# Reading a Minibinder Interface on a CsgH-like Domain, One Mutant at a Time

The target is the CsgH-like domain-containing protein from Methylobacteriaceae.

Target sequence: MTMPGDISPLPIVCVMSEHRQGSQLRVEAEIRSNRPQSGRYRLLVMKQGPSGSAQVSQQSEFSLVPGSAVRVEGLSFSLEPYGRYRARLSVRAGDAEYACEREGPDGSGSL

Starting minibinder sequence: GYLTLRIAFADVDDEDRDVNGVTITYRKRRDDGVTRYTATLKRGDLEVTIDTDDPNHVFWVTFPL

Co-folded model of the target and the binder:
Amino acid sequence: MTMPGDISPLPIVCVMSEHRQGSQLRVEAEIRSNRPQSGRYRLLVMKQGPSGSAQVSQQSEFSLVPGSAVRVEGLSFSLEPYGRYRARLSVRAGDAEYACEREGPDGSGSL
Amino acid sequence: GYLTLRIAFADVDDEDRDVNGVTITYRKRRDDGVTRYTATLKRGDLEVTIDTDDPNHVFWVTFPL
């Protein structure tokens, strides 16, 4: 039973972030573990805008030593005004699967 | 270090390239009257696939060396 406010120890934690510079957008991810891990990840980014759409995937094997991280540098792409993206990182390690999702751009209601 | 490649589809026919150990396969196809463009980039275990209907989209792909 987990008390409110406790962080459950997961074998793998992933997080995604975005970086913007003008009309360029990069979605990157990080996979962390306090245990030795190896497996495979897939980052899928789908973008949609008035002039068209794109689907981009990036996949690789990975291995982690305890206390380290795997950085998924991601992709930089043009994002037109009112363009949107959705991203999903899937991670398989051992018998387990993990996923992170993100939509954006952040603060894009004014785009 | 890192290698960052700029991928765009304007003025590109079907072809294969090799850039510093990254293989890049460009393909064009017609899908129900719309032209779609794909690029598959591979180095070691890392594989990136781009599929778009806009030849003016530009992508930057980063590979660790």
């Amino acid at each position: 039973m987990t008390m409110p406010g406790d962080i459950s120890p997961l074998p793998i934690v992933c997080v995604m972030s975005e970086h913007r510079q003008g009309s360029q957008l990069r979605v990157e991810a990080e996979i962390r573990s306090n245990r030795p891990q190896s497996g495979r990840y897939r980052l899928l980014v789908m973008k949609q805008g008035p002039s068209g759409s794109a689907q981009v995937s990036q996949q690789s094997e990975f291995s982690l030593v305890p206390g380290s991280a795997v950085r998924v540098e991601g992709l930089s792409f043009s994002l037109e005004p009112y363009g949107r993206y959705r991203a999903r990182l899937s991670v398989r390690a051992g018998d387990a699967e993990y996923a992170c999702e993100r939509e954006g751009p952040d603060g894009s209601g004014s785009l | 270090g890192y290698l960052t490649l700029r991928i765009a589809f304007a003025d590109v026919d079907d072809e294969d390239r090799d850039v510093n150990g990254v293989t890049i396969t460009y393909r064009k196809r017609r899908d129900d009257g719309v032209t779609r463009y794909t690029a598959t980039l591979k180095r070691g275990d890392l594989e990136v696939t781009i599929d778009t209907d806009d030849p003016n989209h530009v992508f930057w792909v980063t590979f660790p060396l």

The structures here are computed, not measured, and every effect on binding comes from the interface scores of a structure prediction model.

1. The first mutant carries L46N/W60Y. Computed binding stays level, so the starting design remains the reference. Leu46, on binder strand 5, packs against target Gln58 and Ser60; Asn46 keeps Gln58 but swaps Ser60 for target Leu75. On strand 6, Trp60 lies against target Gln24 and Ser76 and pairs with Ser76 through its backbone. Tyr60 instead pairs with and packs against target Ser78, a shift along the same target strand. Nearby, binder Phe59 loses its contact with target Ala54. The new contacts at Ser78 may roughly repay those given up, though the pair does not show what each substitution does alone.

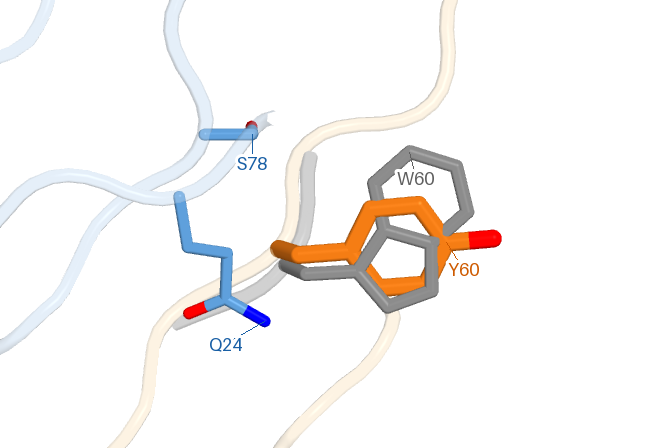
W60Y, with the old binder laid onto the new pose, beside target Gln24 and Ser78; the old side chain is gray, the new one orange and the target's residues blue. Only one of the repeated predictions is pictured each time, with dashes for its possible hydrogen bonds; the description keeps to bonds found in a majority of the models.

2. Next come L46K/P64R, at two positions on the neighboring strands 5 and 6. Computed binding goes up plainly, and this mutant becomes the reference. Lys46 rests on the same target residues as Leu46 did, Gln58 and Ser60. Pro64, near the end of strand 6, has no lasting contact with the target, whereas Arg64 forms a salt bridge with target Glu73. One likely factor is that a charged lysine suits the polar pair Gln58 and Ser60 better than a greasy leucine does. Since the two substitutions arrive together, the gain cannot yet be assigned to either.

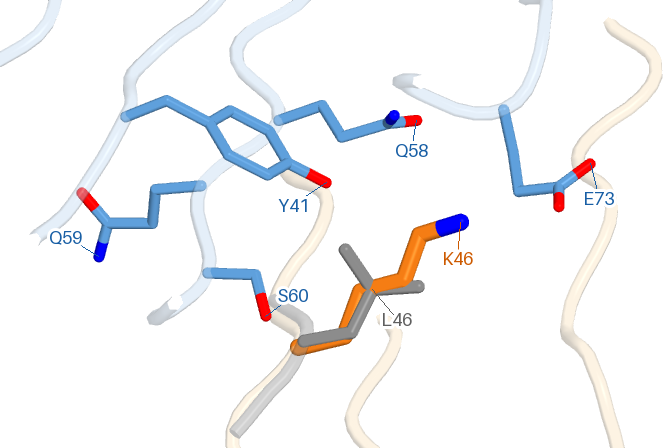
L46K beside target Tyr41, Gln58, Gln59, Ser60 and Glu73.

3. D45S/T49I follows, and computed binding goes up plainly again; the reference now carries both substitutions. Asp45 sits in the loop just before strand 5, where it hydrogen-bonds to target Ser60 but also places its negative charge close to that of target Glu61. Ser45 keeps the bond to Ser60, still packs against Glu61, and adds a side-chain hydrogen bond to the Glu61 backbone. Within strand 5, residue 49 pairs with target Ser57 through its backbone both before and after the change. Binder His57 also gains a contact with target Ser53. Removing a like-charge contact is sensible chemistry, but this mutant cannot show whether it produces the gain, and the unchanged pairing at position 49 explains nothing by itself.

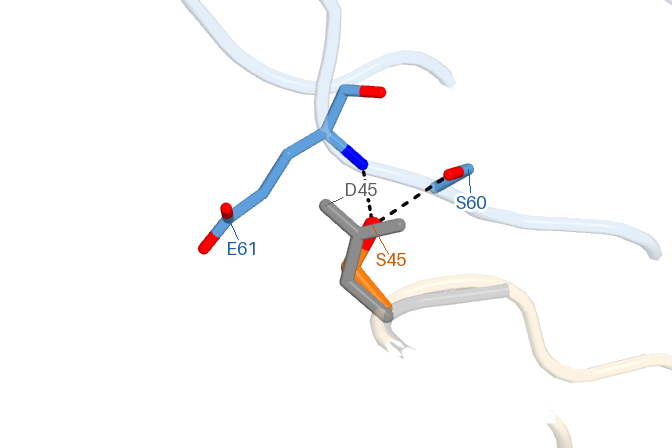
D45S beside target Ser60 and Glu61.

4. Y2L/T62V changes strands 1 and 6 of the binder. Computed binding is unchanged, and the reference stands. Tyr2 packs against target Glu73, while Leu2 only grazes it. Thr62 moves the other way: it has slight contact with target Glu73 and Gly74, and Val62 packs properly against Glu73. The likeliest reading is a trade, in which one side chain takes over a contact that the other gives up. Neither substitution is tested alone here.

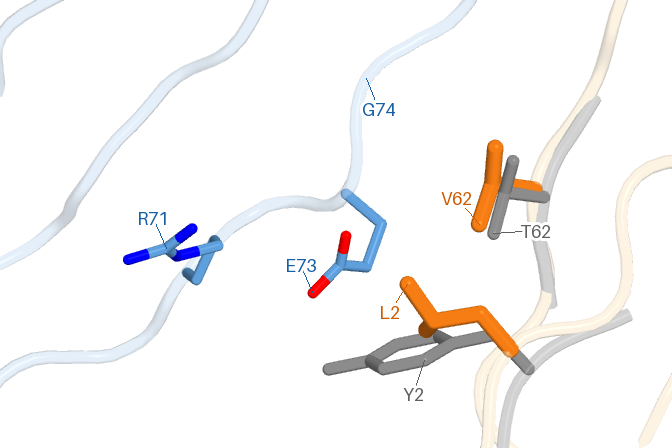
T62V and Y2L beside target Arg71, Glu73 and Gly74.

5. With W60Y alone, computed binding holds steady and the reference is kept. Trp60 now packs against target Gln24, Ser76 and Phe77, and its backbone pairs with Ser76. Tyr60 keeps all of this except the contact with Phe77. Elsewhere, binder His57 gains a hydrogen bond to target Lys47. Backbone pairing depends little on which side chain is present, which may be why the smaller aromatic ring is tolerated.

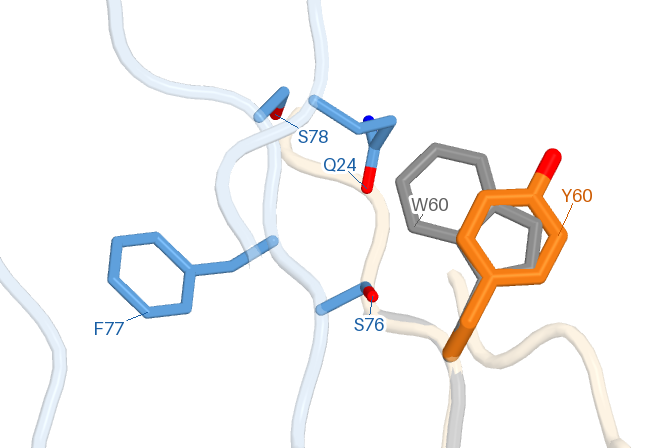
W60Y beside target Gln24, Ser76, Phe77 and Ser78.

6. S45D restores the aspartate of the starting design in the loop before strand 5. Computed binding neither rises nor falls, and Ser45 stays in the reference. Asp45 keeps the hydrogen bond to target Ser60 and the packing against target Glu61. It loses the side-chain bond to the Glu61 backbone and brings back the like charge. Serine and aspartate are both small and polar, which probably explains why either can serve Ser60; the nearby negative charge seems to cost little in this setting.

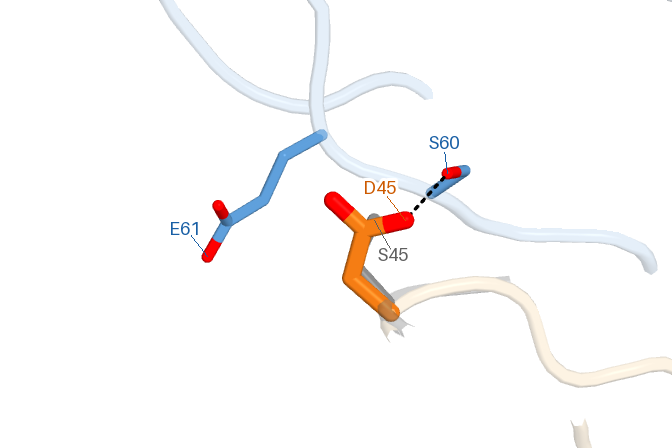
S45D beside target Ser60 and Glu61.

7. The same loop change now comes with a second one on strand 5: S45D/K46R. Computed binding goes down plainly, and the mutant is set aside. Asp45 behaves just as it did alone. Lys46 packs against target Gln58 and Ser60; Arg46 hydrogen-bonds to Gln58 and packs against Ser60 and Glu73, while binder Tyr2 loses its place on Glu73. Because S45D alone is neutral, suspicion falls on K46R or on the combination. Arginine carries the same charge as lysine but is bulkier, so it may crowd Tyr2 away from Glu73.

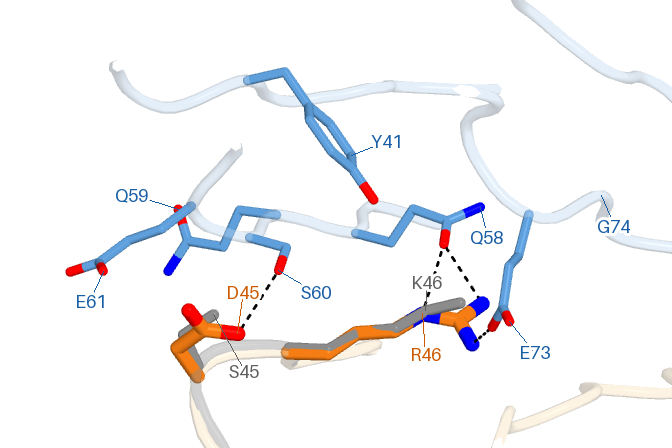
K46R and S45D beside target Tyr41, Gln58, Gln59, Ser60, Glu61, Glu73 and Gly74.

8. K46L/I49V alters two residues of strand 5. Computed binding goes down by a large margin, and the reference is untouched. Leu46 keeps target Gln58 but loses Ser60. Ile49 pairs with target Ser57 through its backbone; Val49 loses that pairing and makes only light contact with target Gln55 and Val56. The whole binder shifts in its modelled pose, and the losses spread: Tyr2 leaves Glu73, His57 no longer packs against Lys47, and Val58 drops a backbone hydrogen bond to Ser78. The broken strand pairing fits so large a fall, but the pair does not reveal which substitution starts it.

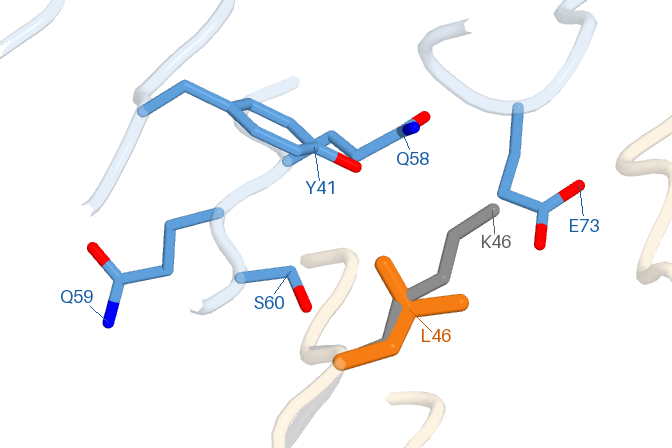
K46L beside target Tyr41, Gln58, Gln59, Ser60 and Glu73.

9. R64H removes the arginine near the end of strand 6. Computed binding shows no real change, and Arg64 remains in the reference. Arg64 holds a salt bridge with target Glu73; His64 has no lasting contact with the target at all. An opposite-charge pair looks attractive on paper, yet losing this one makes no visible difference, so it probably contributes little to the predicted binding.

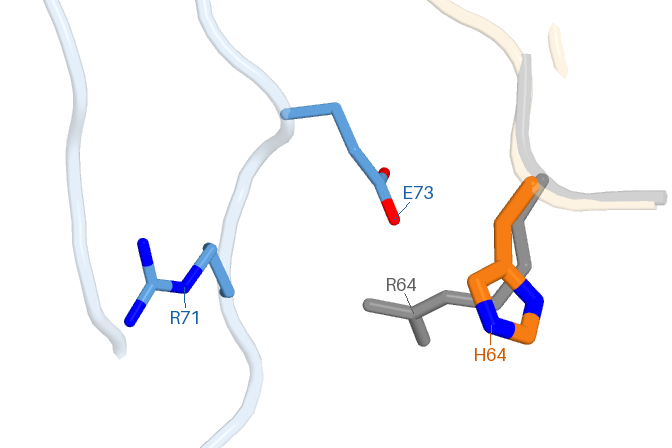
R64H beside target Arg71 and Glu73.

10. K46L now stands alone, returning position 46 to its original leucine. Computed binding goes down plainly, so Lys46 is kept. Leu46 still packs against both target Gln58 and Ser60, as Lys46 does. Around it, Tyr2 loses Glu73, Asp54 loses its contact with target Ser51, and Val58 loses backbone pairing with target Ser78, while His57 gains a hydrogen bond to Lys47. With only one substitution present, the fall belongs to it. A nonpolar side chain is probably a poorer partner for the polar Gln58 and Ser60. The fall is smaller than when I49V comes along, which hints that the valine adds harm of its own.

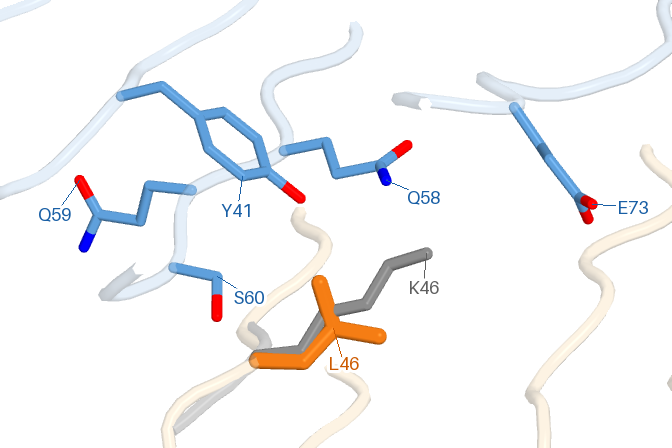
K46L beside target Tyr41, Gln58, Gln59, Ser60 and Glu73.

11. E47L/D53H replaces two acidic residues, one on strand 5 and one in the loop after it. Computed binding goes down plainly, and both acids stay. Glu47 pairs with target Gln59 through its backbone and hydrogen-bonds to it through its side chain; Leu47 keeps the pairing but only packs against Gln59. Asp53 likewise pairs with target Ser53 and adds a side-chain bond to the Ser53 backbone; His53 retains only the pairing. Putting a nonpolar side chain against Gln59 and losing the polar contact from position 53 are both plausible causes, which this mutant leaves tangled.

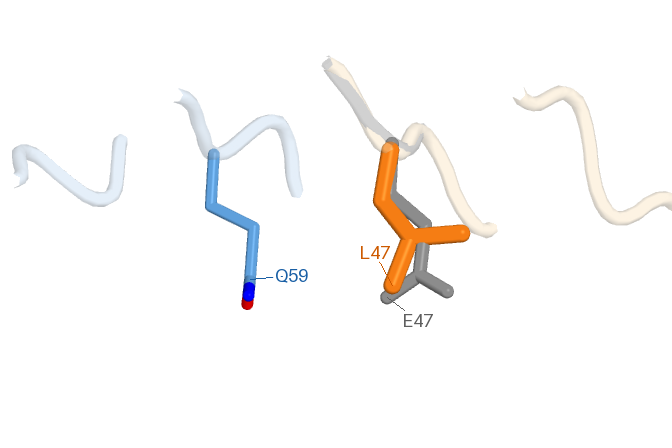
E47L beside target Gln59.

12. F59T exchanges a large aromatic residue on strand 6 for a small polar one. Computed binding goes up plainly, and Thr59 enters the reference. Phe59 packs against target Ala54, Val56 and Phe77, whereas Thr59 makes only slight contact with Val56, Ser76 and Phe77. Neighboring loop residues rearrange: His57 moves from Ser53 to Ala54 and gains a hydrogen bond to Lys47, while Asp54 loses a hydrogen bond to Ser51 and ends up near the like charge of Glu80. The smaller threonine may leave room for His57 to reach Ala54, but the contacts do not really explain the gain. The result is a useful caution against judging a residue by how much surface it covers.

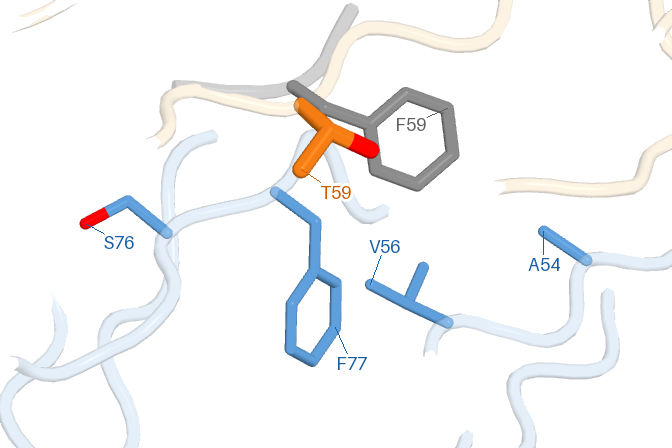
F59T beside target Ala54, Val56, Ser76 and Phe77.

13. I49T/W60Q puts polar residues at one site on strand 5 and one on strand 6. Computed binding remains where it was, and so does the reference. Thr49 pairs with target Ser57 through its backbone, exactly as Ile49 does. Gln60 keeps the backbone pairing with target Ser76 but gives up all of Trp60's packing against Gln24, Ser76 and Phe77. Glu47 also loses its side-chain bond to Gln59. The surviving backbone pairing may carry much of the load, although opposite effects from the two substitutions could also cancel.

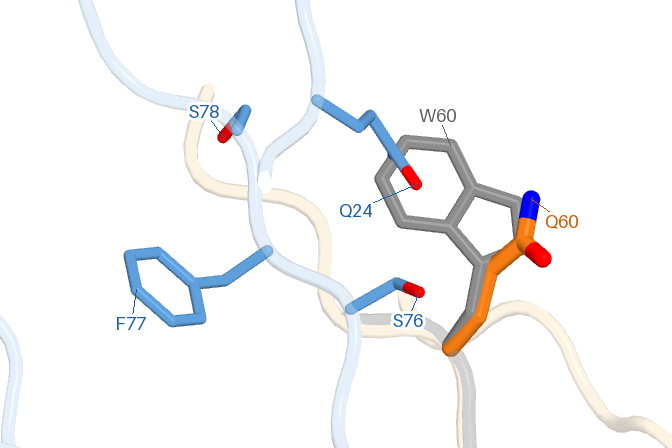
W60Q beside target Gln24, Ser76, Phe77 and Ser78.

14. E47D/D53N revisits the two acidic positions with gentler replacements. Computed binding does not shift, and the reference keeps Glu47 and Asp53. Asp47 retains the backbone pairing with target Gln59 but loses the side-chain bond, perhaps because it is shorter than glutamate. Asn53 keeps both its pairing with target Ser53 and its side-chain bond to the Ser53 backbone. Asparagine is close to aspartate in size and is also polar, so it is a natural stand-in there.

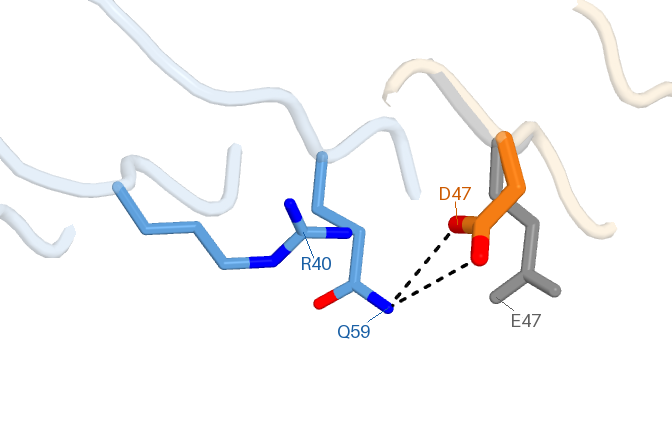
E47D beside target Arg40 and Gln59.

15. I49L/V58A trims or reshapes nonpolar side chains on strands 5 and 6. Computed binding is flat, and neither substitution is carried forward. Leu49 pairs with target Ser57 as Ile49 does, and Ala58 keeps Val58's backbone hydrogen bonds with target Ser78. Trp60 gains a contact with Ser78. Since the listed contacts at both positions come from the backbone, it makes sense that changing the size or shape of the side chain matters little.

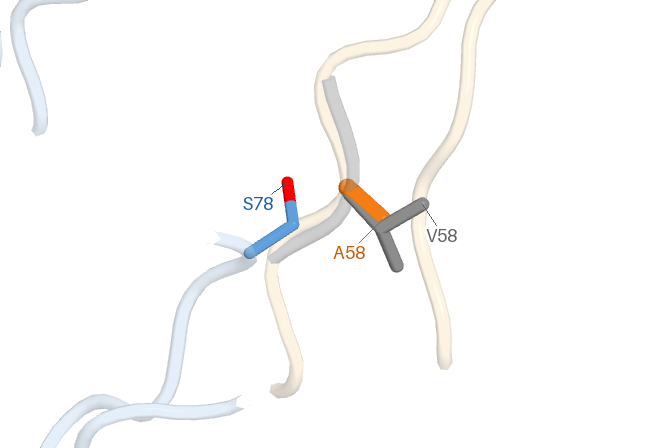
V58A beside target Ser78.

16. S45D/W60Y joins two substitutions already seen singly, now in a reference that contains Thr59. Computed binding again stays level, and the reference does not change. Asp45 keeps target Ser60 and the packing against Glu61, trading its bond to the Glu61 backbone for a like-charge contact. Tyr60 holds on to target Gln24 and Ser76, including the backbone pairing, but not Phe77. The simplest inference is that both sites accept these similar side chains, even together.

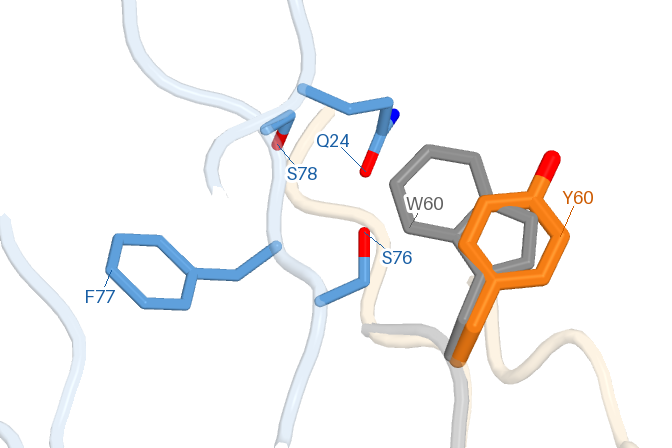
W60Y beside target Gln24, Ser76, Phe77 and Ser78.

17. V48I enlarges a nonpolar residue on strand 5. Computed binding is essentially the same, and Val48 stays. Both valine and isoleucine pack against target Gln58, with no other contact gained or lost. The two are alike in shape and polarity, so the slightly larger side chain probably has nothing new to offer.

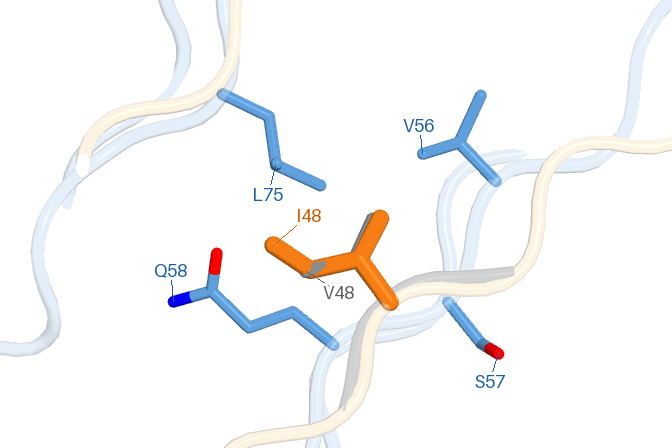
V48I beside target Val56, Ser57, Gln58 and Leu75.

18. W60F tries a third aromatic residue at position 60 on strand 6. Computed binding comes out even, and Trp60 is retained. Phe60 packs against target Gln24 and Ser76 and keeps the backbone pairing with Ser76; only the contact with Phe77 goes. As with tyrosine, a smaller aromatic ring appears to be enough to cover Gln24 and Ser76.

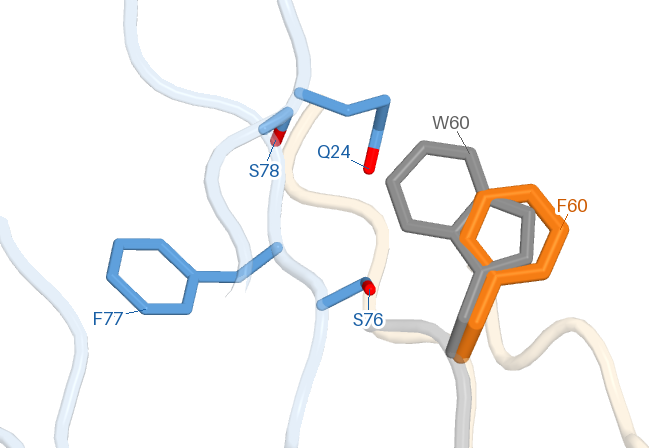
W60F beside target Gln24, Ser76, Phe77 and Ser78.

19. I49L appears by itself on strand 5. Computed binding does not change, and Ile49 remains. The backbone pairing with target Ser57 is the only listed contact for either residue. Isoleucine and leucine are equally nonpolar and similar in size, so a neutral result is unsurprising.

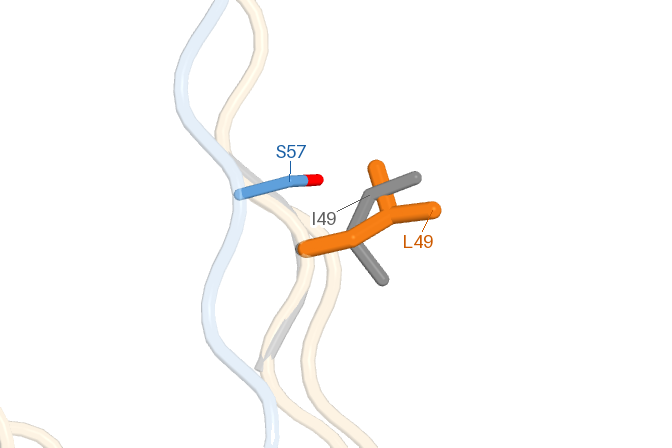
I49L beside target Ser57.

The best design overall is therefore the reference set by F59T. It differs from the starting design by D45S, L46K, T49I, F59T and P64R, and its computed binding is higher by a large margin.

Final minibinder sequence: GYLTLRIAFADVDDEDRDVNGVTITYRKRRDDGVTRYTATLKRGSKEVIIDTDDPNHVTWVTFRL

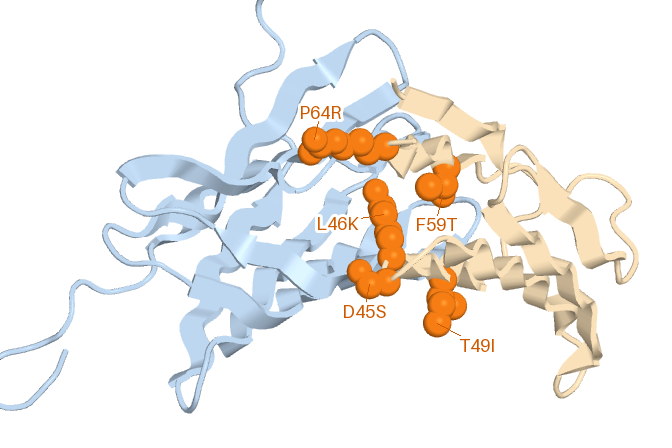
The whole final complex, with the target pale blue, the binder pale orange and the side chains that differ from the start shown as orange spheres.

## What this target wants from a binder

The predictions favor a binder that lays two strands along the target and keeps their backbone pairing intact. Strand 5 pairs with target Ser57 and Gln59 through residues 49 and 47, and with Gln55 through residue 51. Strand 6 pairs with Ser76 and Ser78 through residues 60 and 58. Where the pairing at position 49 breaks, in K46L/I49V, computed binding falls furthest, though K46L contributes to that fall.

Position 46 is the clearest side-chain lesson. Facing target Gln58 and Ser60, it favors lysine over leucine, as K46L shows alone. Positive charge is not the whole story, because arginine fares worse when paired with the otherwise neutral S45D. Position 59 favors a small threonine over a bulky phenylalanine, for reasons the contacts leave open.

Positions 47 and 53 are best kept polar. Leucine and histidine lower computed binding as a pair, while aspartate and asparagine together do not, so the share of each site is unsettled. Position 45 suits a small polar residue, serine or aspartate.

Other sites are forgiving. Position 60 accepts tryptophan, tyrosine or phenylalanine, and even glutamine when tested with I49T. Position 49 takes isoleucine or leucine, and threonine in that same pair. The D45S/T49I gain remains unassigned, since undoing either change, S45D alone or I49T beside W60Q, costs nothing visible. The salt bridge from Arg64 to Glu73 also looks dispensable: R64H is neutral, and the bridge is absent from the final modelled interface.

What the predictions advise against is a greasy side chain over Gln58 and Ser60, a bulky aromatic at position 59, and any change that disturbs the strand pairing. They also advise against counting contacts as a substitute for testing: here, a lost salt bridge costs nothing, and a lost aromatic contact comes with a gain.